Mutating a minibinder against YhbY

The target is the bacterial ribosome assembly RNA-binding protein YhbY.

Target sequence: MPDDVPTEPKAPSPADAPVEPNAAARRPAPELNGAARKRLRALAHPLKPVVMVGEAGLSPSVLAALDEALARHELVKVRLRQPEDKRGTARELAEAMGAALCGVVGHTVILYRPDPDAPRIELPGGA

Starting binder sequence: PSVEEMVEKIKSEYLEVLKSEGNEAGVRAFNLAQLIRRVAKQLSPEELEYFKRELVSFFESMAKRHNDPAAVRLKRVVEEQ

Backbone model:
Amino acid sequence: MPDDVPTEPKAPSPADAPVEPNAAARRPAPELNGAARKRLRALAHPLKPVVMVGEAGLSPSVLAALDEALARHELVKVRLRQPEDKRGTARELAEAMGAALCGVVGHTVILYRPDPDAPRIELPGGA
Amino acid sequence: PSVEEMVEKIKSEYLEVLKSEGNEAGVRAFNLAQLIRRVAKQLSPEELEYFKRELVSFFESMAKRHNDPAAVRLKRVVEEQ
């Protein structure tokens, strides 16, 4: 029986992997310090919610509208309709959209998703 | 629908999360968390104990098997019910 040569199997290198078309690469949510979150909440104060999310969740049309609003404006409000656990729901919504959760005010969730190459909103703390 | 059928539906929906990529996977996971909350509200205490036991075990197994952060979060959603 040919014995194991102790050649450690080489893991596939990222340079050798085929390039996949990535229409929906998982985006890490932006990290925000407390000052950035506070500024974003202040900027969000006059905004109107772009969509309402209810117990049925993110329908295709709501998802499309929210994703477009985040791409266009970076900072948006979302209204939760009759939430049972609004903070948990807000956290999960932010995760689903690849956005940072800036705060929850009443039944309104404030989300921030900057353009990774050209953020339009200037934040304290250098990012 | 019995609690057993609801548990199996939730497991099936999670398998759809695993088949999905990127934003679609995140959206399906969000919608599944909402479904878990809706179902849990309708259960008697005995049904809820079965529901939580089955789904915590399932999501713990999925988190380990697939190294999937969504399974960890969904496990916590179930635990909080």
């Amino acid at each position: 029986m040919p014995d194991d040569v102790p050649t450690e199997p080489k893991a596939p290198s990222p340079a050798d992997a085929p390039v996949e078309p990535n229409a929906a690469a998982r985006r890490p949510a932006p990290e925000l310090n407390g000052a950035a979150r506070k500024r974003l909440r202040a900027l969000a104060h006059p905004l109107k919610p772009v969509v309402m999310v209810g117990e049925a969740g993110l329908s295709p049309s709501v998802l499309a509208a929210l994703d477009e609003a985040l791409a266009r404006h970076e900072l948006v409000k979302v209204r939760l309709r009759q939430p049972e656990d609004k903070r948990g729901t807000a956290r999960e919504l932010a995760e689903a959209m690849g956005a940072a959760l800036c705060g929850v005010v009443g039944h309104t969730v404030i989300l921030y998703r900057p353009d990774p190459d050209a953020p339009r909103i200037e934040l304290p703390g250098g990012a | 629908p019995s609690v057993e059928e609801m548990v199996e539906k939730i497991k099936s929906e999670y398998l759809e999360v695993l088949k999905s990529e990127g934003n679609e996977a995140g959206v399906r996971a969000f919608n599944l968390a909402q479904l878990i909350r809706r179902v849990a509200k309708q259960l008697s205490p005995e049904e809820l104990e079965y529901f939580k036991r089955e789904l915590v075990s399932f999501f713990e197994s999925m988190a380990k098997r697939h190294n999937d952060p969504a399974a960890v979060r969904l496990k916590r959603v179930v635990e909080e019910q």

All structures and outcomes described here are computed predictions, and none has been measured in an experiment.

The first round makes R38->Y and K41->G in helix 2 of the starting binder, our initial reference. R38 rests against target E55 and hydrogen-bonds to its backbone, while K41 forms a salt bridge with target E84. Predicted binding after these mutations is worse than that of the reference. The variant has no reliable placement on the target, so its contacts are unknown. Removing positive charges beside acidic residues is a plausible cost, and glycine may also weaken the helix.

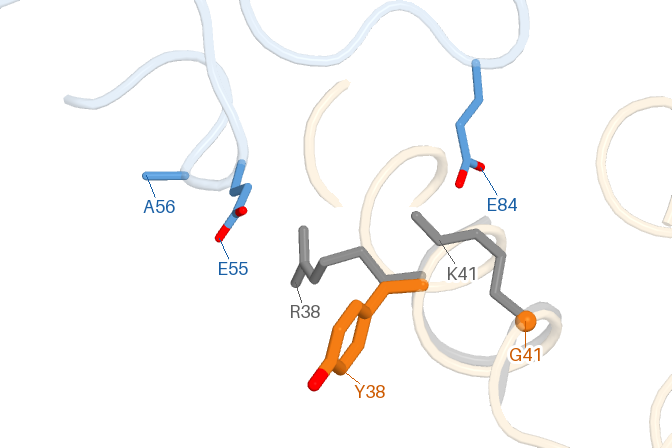
R38->Y and K41->G near target E55, A56 and E84, with old side chains in gray, new ones in orange and target residues in blue. Dashes in these pictures mark polar contacts in a single prediction; the text follows the consensus of the predictions, so the two can differ.

The second round tries N31->E and R37->Y. Binder N31 lies against target G57 and L58, hydrogen-bonding to the L58 backbone, and binder R37 makes salt bridges with target D85 and E92. Grafting this pair onto the reference is predicted to loosen its grip greatly. Again, no dependable bound structure emerges. Tyrosine cannot replace arginine's charge, and glutamate cannot donate a hydrogen bond as asparagine can, so either mutation could be responsible.

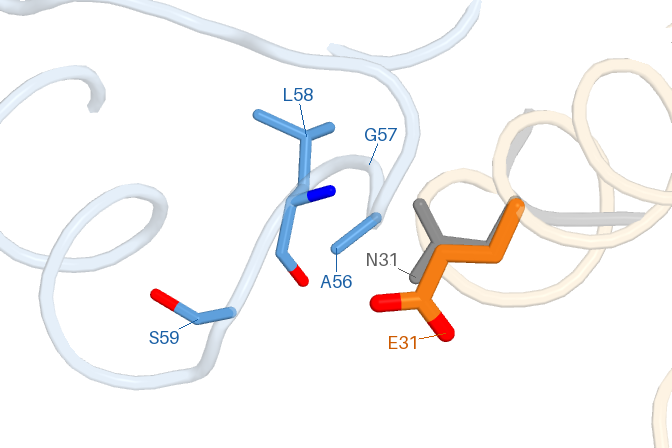
N31->E with target A56, G57, L58 and S59.

Next come G26->F and Q34->F. Binder G26 only grazes target R26 and A96, whereas binder Q34 hydrogen-bonds to target T89. If both phenylalanines are introduced, binding is expected to go down. The bound arrangement is uncertain, but a ring at position 34 cannot keep the hydrogen bond, and one at position 26 may need more room than glycine leaves.

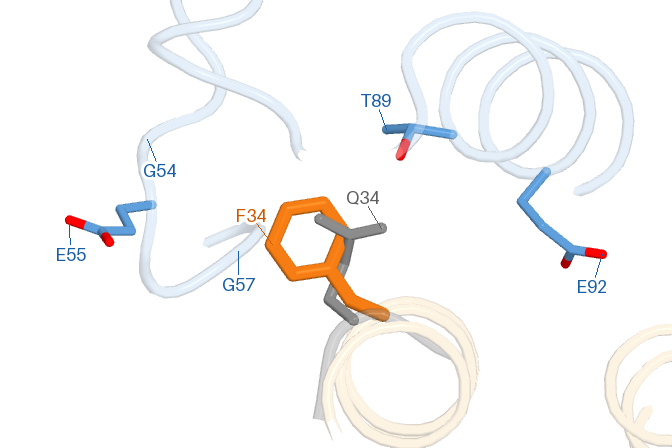
Q34->F with target G54, E55, G57, T89 and E92.

Round four combines N23->R and V27->A near the start of helix 2. Binder N23 just brushes target A96, and binder V27 sits against target L58 and L63. For this variant, the computed affinity improves greatly, and it becomes the reference, carrying both mutations forward.

Binder R23 now forms a salt bridge with target D67, hydrogen-bonds to the backbone of target A25 and M97, and lies along L63 and M97, although the target's positive R113 is close. Binder A27 still touches both leucines. The binder also shifts, so that its Q34 gains a hydrogen bond to target E92 and its R38 loses its hold on target E55. Arginine's reach and hydrogen-bonding capacity probably explain much of the gain, but the smaller alanine may help the helix settle, and this round cannot separate them.

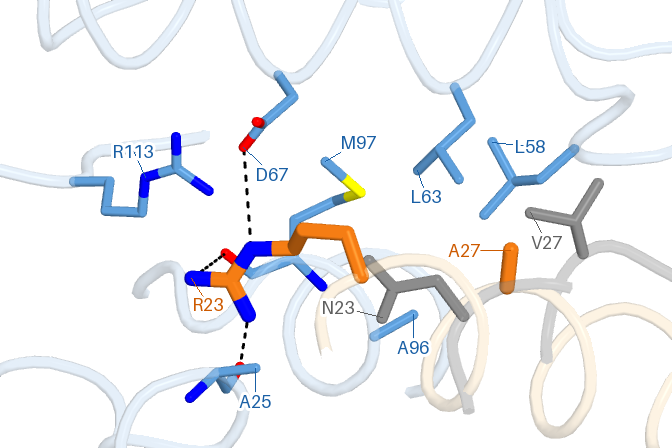
N23->R and V27->A with target A25, L58, L63, D67, M97 and R113.

Round five makes R23->L and G26->I, replacing the arginine bonded to target D67 and the nearby backbone, and the glycine skimming target A96. With these changes, the binder ends up binding worse in the prediction. Its L23 touches target L63 and A64, and its I26 touches target N22, L63 and A96. The binder moves, and its R73 loses a salt bridge with target E95. The new hydrophobic contacts apparently do not repay the lost polar ones.

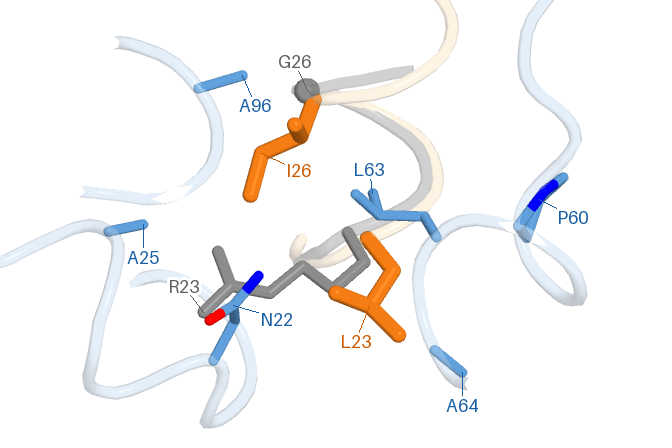
R23->L and G26->I with target N22, A25, L63, A64 and A96.

Round six pairs E21->D with N31->E. Binder E21, in a loop, lightly touches target N22, and binder N31 hydrogen-bonds to the backbone of target L58. Modelled binding after these mutations is far worse than that of the reference, and the variant cannot be placed with confidence. Both variants containing N31->E have now fared very poorly. This suggests that the target backbone here suits a neutral amide better than a carboxylate, although the mutation has not been tried alone.

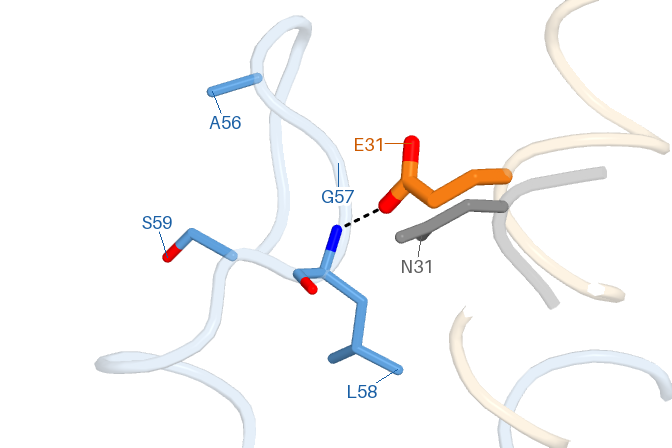
N31->E beside the target stretch from A56 to S59.

Round seven introduces R23->Y and R73->K. Binder R23 holds target D67 and the backbone of A25 and M97, while R73, in binder helix 4, lies against target E95 and pairs with its charge. Adding these mutations to the reference sharply loosens its predicted grip. Y23 rests on target M97 and R113 without arginine's polar bonds, and K73 keeps the salt bridge but loses the packing. Position 23 seems the likelier cause, though lysine may add to the loss.

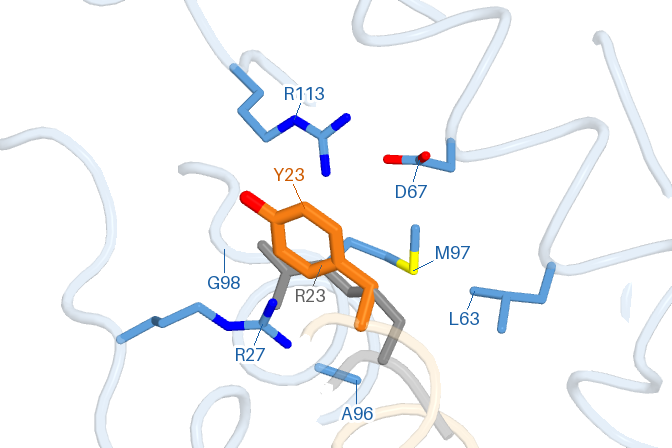
R23->Y with target L63, D67, M97 and R113.

In round eight, E21->D and E24->I alter binder glutamates that make only glancing contact with target N22 and L63, respectively. If they are applied, binding is expected to stay flat, and the reference is kept. D21 has no lasting contact, and I24 still only grazes target L63. The apparent tolerance of E21->D strengthens the case against N31->E in round six.

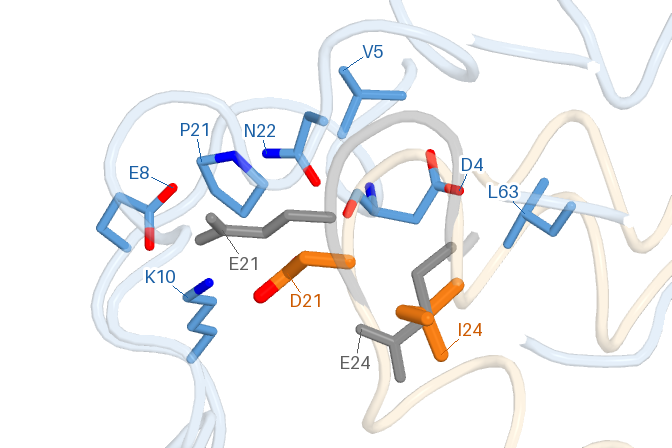
E21->D and E24->I with target residues including P21, N22 and L63.

Round nine tests L18->E in binder helix 1 and H66->Y in helix 3, where neither original residue has a steady contact with the target. For this variant, predicted affinity holds steady, and neither mutation is kept. The new side chains also stay off the target. A shift brings binder N31 against target G57 and binder R37 against target E84, with no evident benefit.

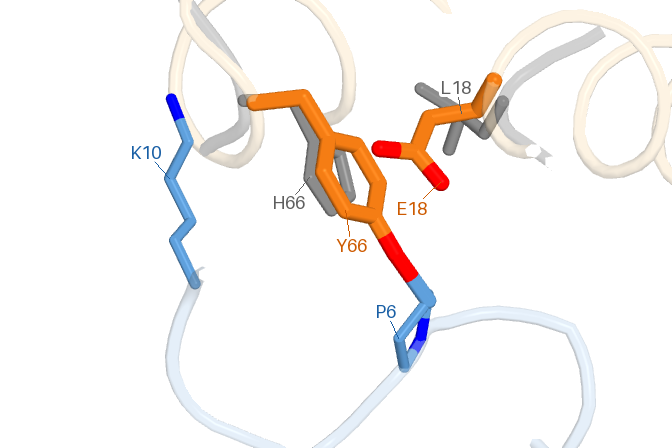
L18->E and H66->Y with target P6 and K10.

Round ten makes R38->V and R73->N. In the current reference, R38 scarcely reaches target E55, while R73 has its salt bridge with target E95. Here the modelled binder ends up binding far worse. V38 merely brushes target E84, and N73 loses steady contact altogether. Asparagine is short and uncharged, so the missing bridge is a likely cause, though removing positive charge at position 38 could also matter near this acidic surface.

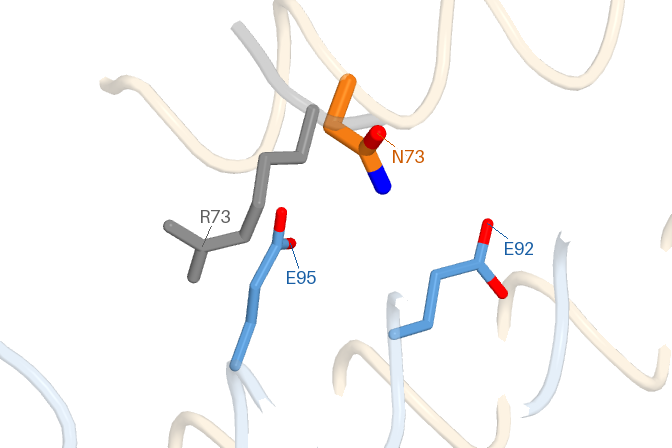
R73->N with target E92 and E95.

Round eleven combines R23->F with H66->R, changing the binder's partner for target D67 and a histidine outside the interface. Computed binding after the pair is worse than that of the reference. F23 lies against target L63, D67, M97 and R113, while R66 finds no stable partner. The ring occupies much the same site as arginine but offers neither a salt bridge nor hydrogen bonds, which suggests that filling this site is only part of arginine's contribution.

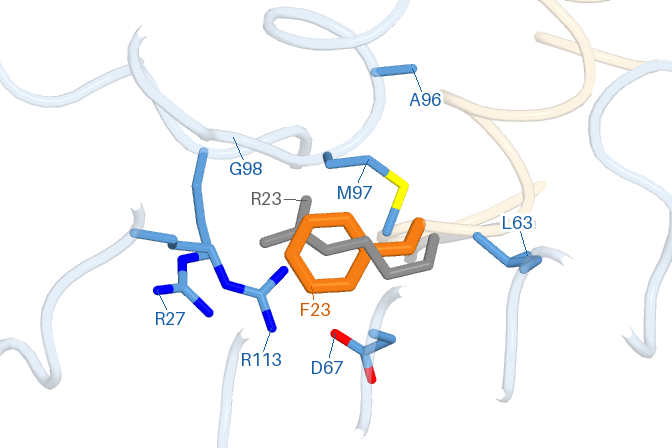
R23->F with target L63, D67, M97 and R113.

Round twelve tries S20->N, in a binder loop, together with H66->Q. Neither original residue consistently touches the target. Grafting them onto the reference leaves its predicted grip essentially unchanged, and they are not carried forward. Both new amides remain out of contact, which probably explains the result, although binder R23 settles against target A25.

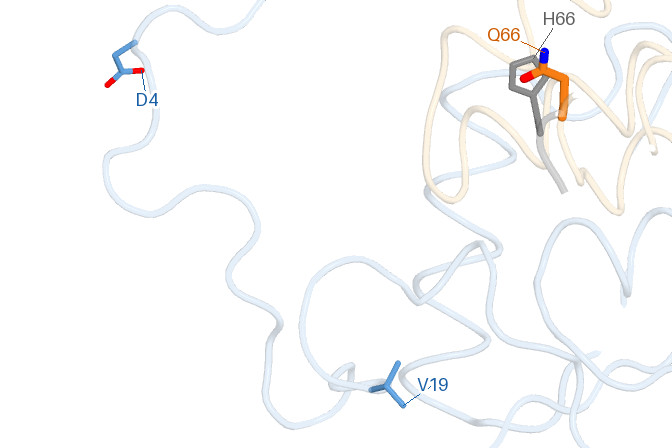
H66->Q with target D4 and V19.

Round thirteen brings L18->M and G26->F. Binder L18 is off the interface, and binder G26 makes faint contact with target A96. If these mutations are made, binding is predicted to drop steeply. No trustworthy bound structure results. Since position 18 accepted glutamate earlier, suspicion falls on F26, which may crowd the target surface. Every variant with a bulky residue at position 26 has lost ground, though always alongside another mutation.

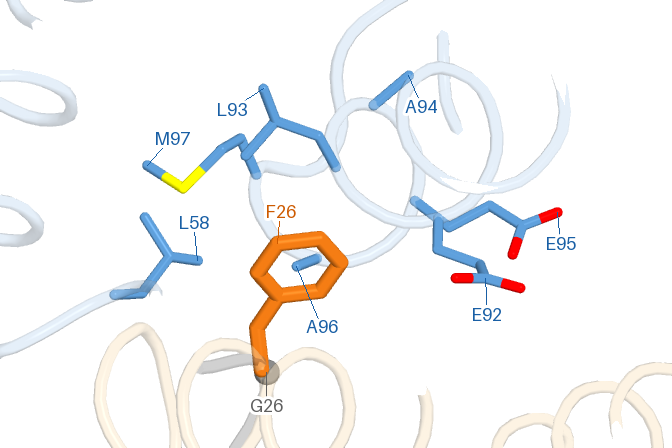
G26->F with target L58 and the stretch from E92 to M97.

Round fourteen makes E24->Q and H66->F. Binder E24 skims target L63, and H66 has no regular partner on the target. The variant's modelled affinity holds about level, so the reference stands. Q24 touches that leucine just as lightly, and F66 stays clear, suggesting that neither the charge at position 24 nor the histidine at position 66 contributes much.

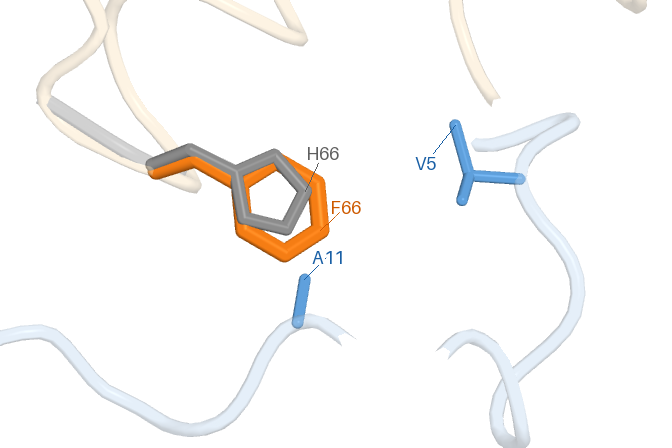
H66->F with target V5 and A11.

Round fifteen pairs L18->I, away from the target, with the charge reversal E80->R in helix 4. Binder E80 forms a salt bridge with target R91 but also sits near the negative target D85. The binder ends up with about the same predicted binding, and neither mutation is adopted. I18 makes no steady contact, while R80 loses the bridge and sits near the positive target R91. Each charge meets a like charge here, which may be why neither is preferred.

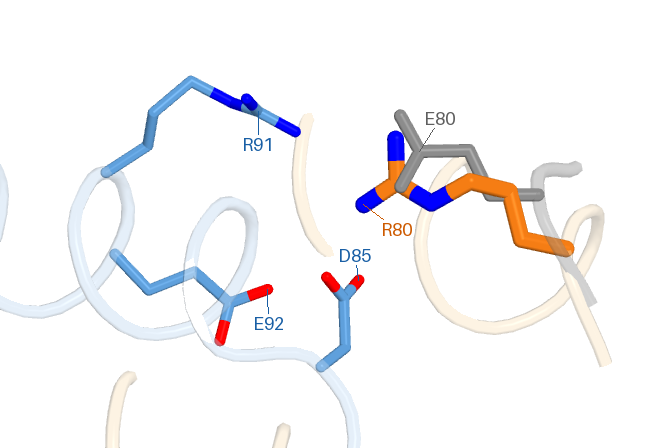
E80->R with target D85, R91 and E92.

Round sixteen introduces F30->D and V77->M. Binder F30 nestles among target V53, G57, L58, T89, E92 and L93, and binder V77 leans on target E92. Expected binding after these mutations is far worse than that of the reference. The variant has no reliable placement, so the explanation rests on chemistry. Aspartate would put a small, charged group into a largely hydrophobic pocket edged by a glutamate, probably a heavy penalty, though M77 may contribute too.

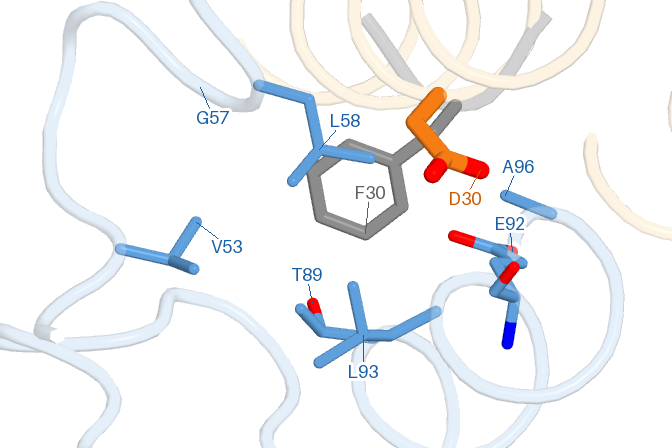
F30->D with target V53, G57, L58, T89, E92 and L93.

Round seventeen tests E21->M and R37->S. Binder E21 grazes target N22, while binder R37 bridges to target D85 and E92 despite the nearby target R91. Putting both into the reference is predicted to weaken its grip severely. M21 meets target P21, but S37 has no lasting contact, and the binder shifts so that its R23 lets go of target M97. As in round two, losing the arginine between these acidic residues is a likely cause.

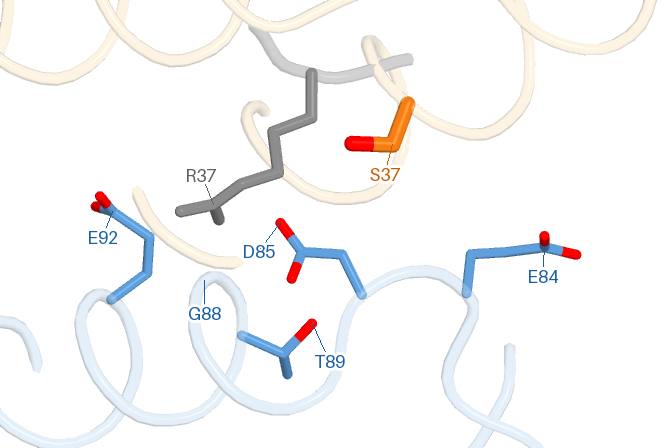
R37->S with target E84, D85, G88, T89 and E92.

Round eighteen makes E13->Q in helix 1 and A33->S in helix 2. Binder E13 has no steady target contact, and binder A33 rests against target E92. If this pair is applied, binding is predicted to go up greatly, and the variant becomes the reference. S33 keeps the packing and adds a hydrogen bond to target E92, while Q13 stays out of contact. The binder also shifts, bringing its E80 near the like charge of target E92. The small hydroxyl is the most visible explanation for the gain, but removing a negative charge at position 13 may help indirectly.

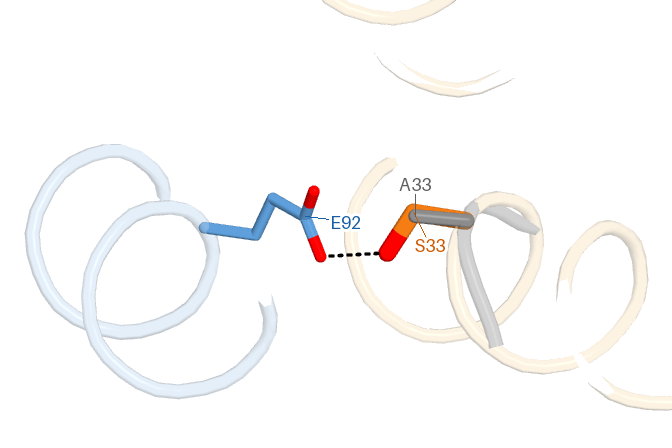
A33->S with target E92.

This variant is the best design overall. It carries E13->Q, N23->R, V27->A and A33->S, has a confidently modelled interface, and is predicted to bind far better than the starting binder.

Final binder sequence: PSVEEMVEKIKSQYLEVLKSEGREAGARAFNLSQLIRRVAKQLSPEELEYFKRELVSFFESMAKRHNDPAAVRLKRVVEEQ

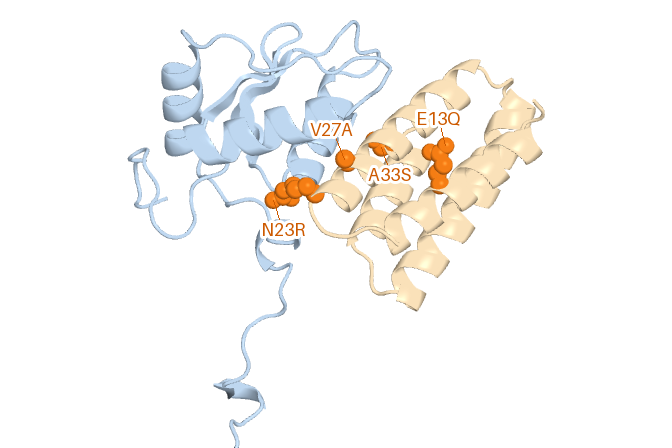
The final complex, with the target in pale blue, the binder in pale orange and side chains that differ from the start as orange spheres.

Against YhbY, the predictions favor a binder whose helix 2 presents a hydrophobic center flanked by arginines. Binder F30 fills the pocket around target V53, L58 and L93, with the small A27 against target L58 and L63. On one side, binder R23 reaches target D67 and the backbone of A24, A25 and M97. On the other, binder R37 pairs with target D85 and E92. Neutral polar side chains supply hydrogen bonds in between: binder N31 to the target L58 backbone, S33 to target E92, and Q34 to target T89 and E92. From helix 4, the long, positive R73 and R76 pair with target E95.

Because the mutations came in pairs, preferences at single positions remain inferences. The predictions argue against bulk at binder position 26, acids at 30 or 31, hydrophobic or aromatic replacements at 23 or 34, uncharged residues at 37 or 73, and removing the positive charges at 38 and 41 together. Binder positions 18, 20, 21, 24, 66 and 80 each accept at least one substitution with little change in predicted binding, and appear to offer the most freedom.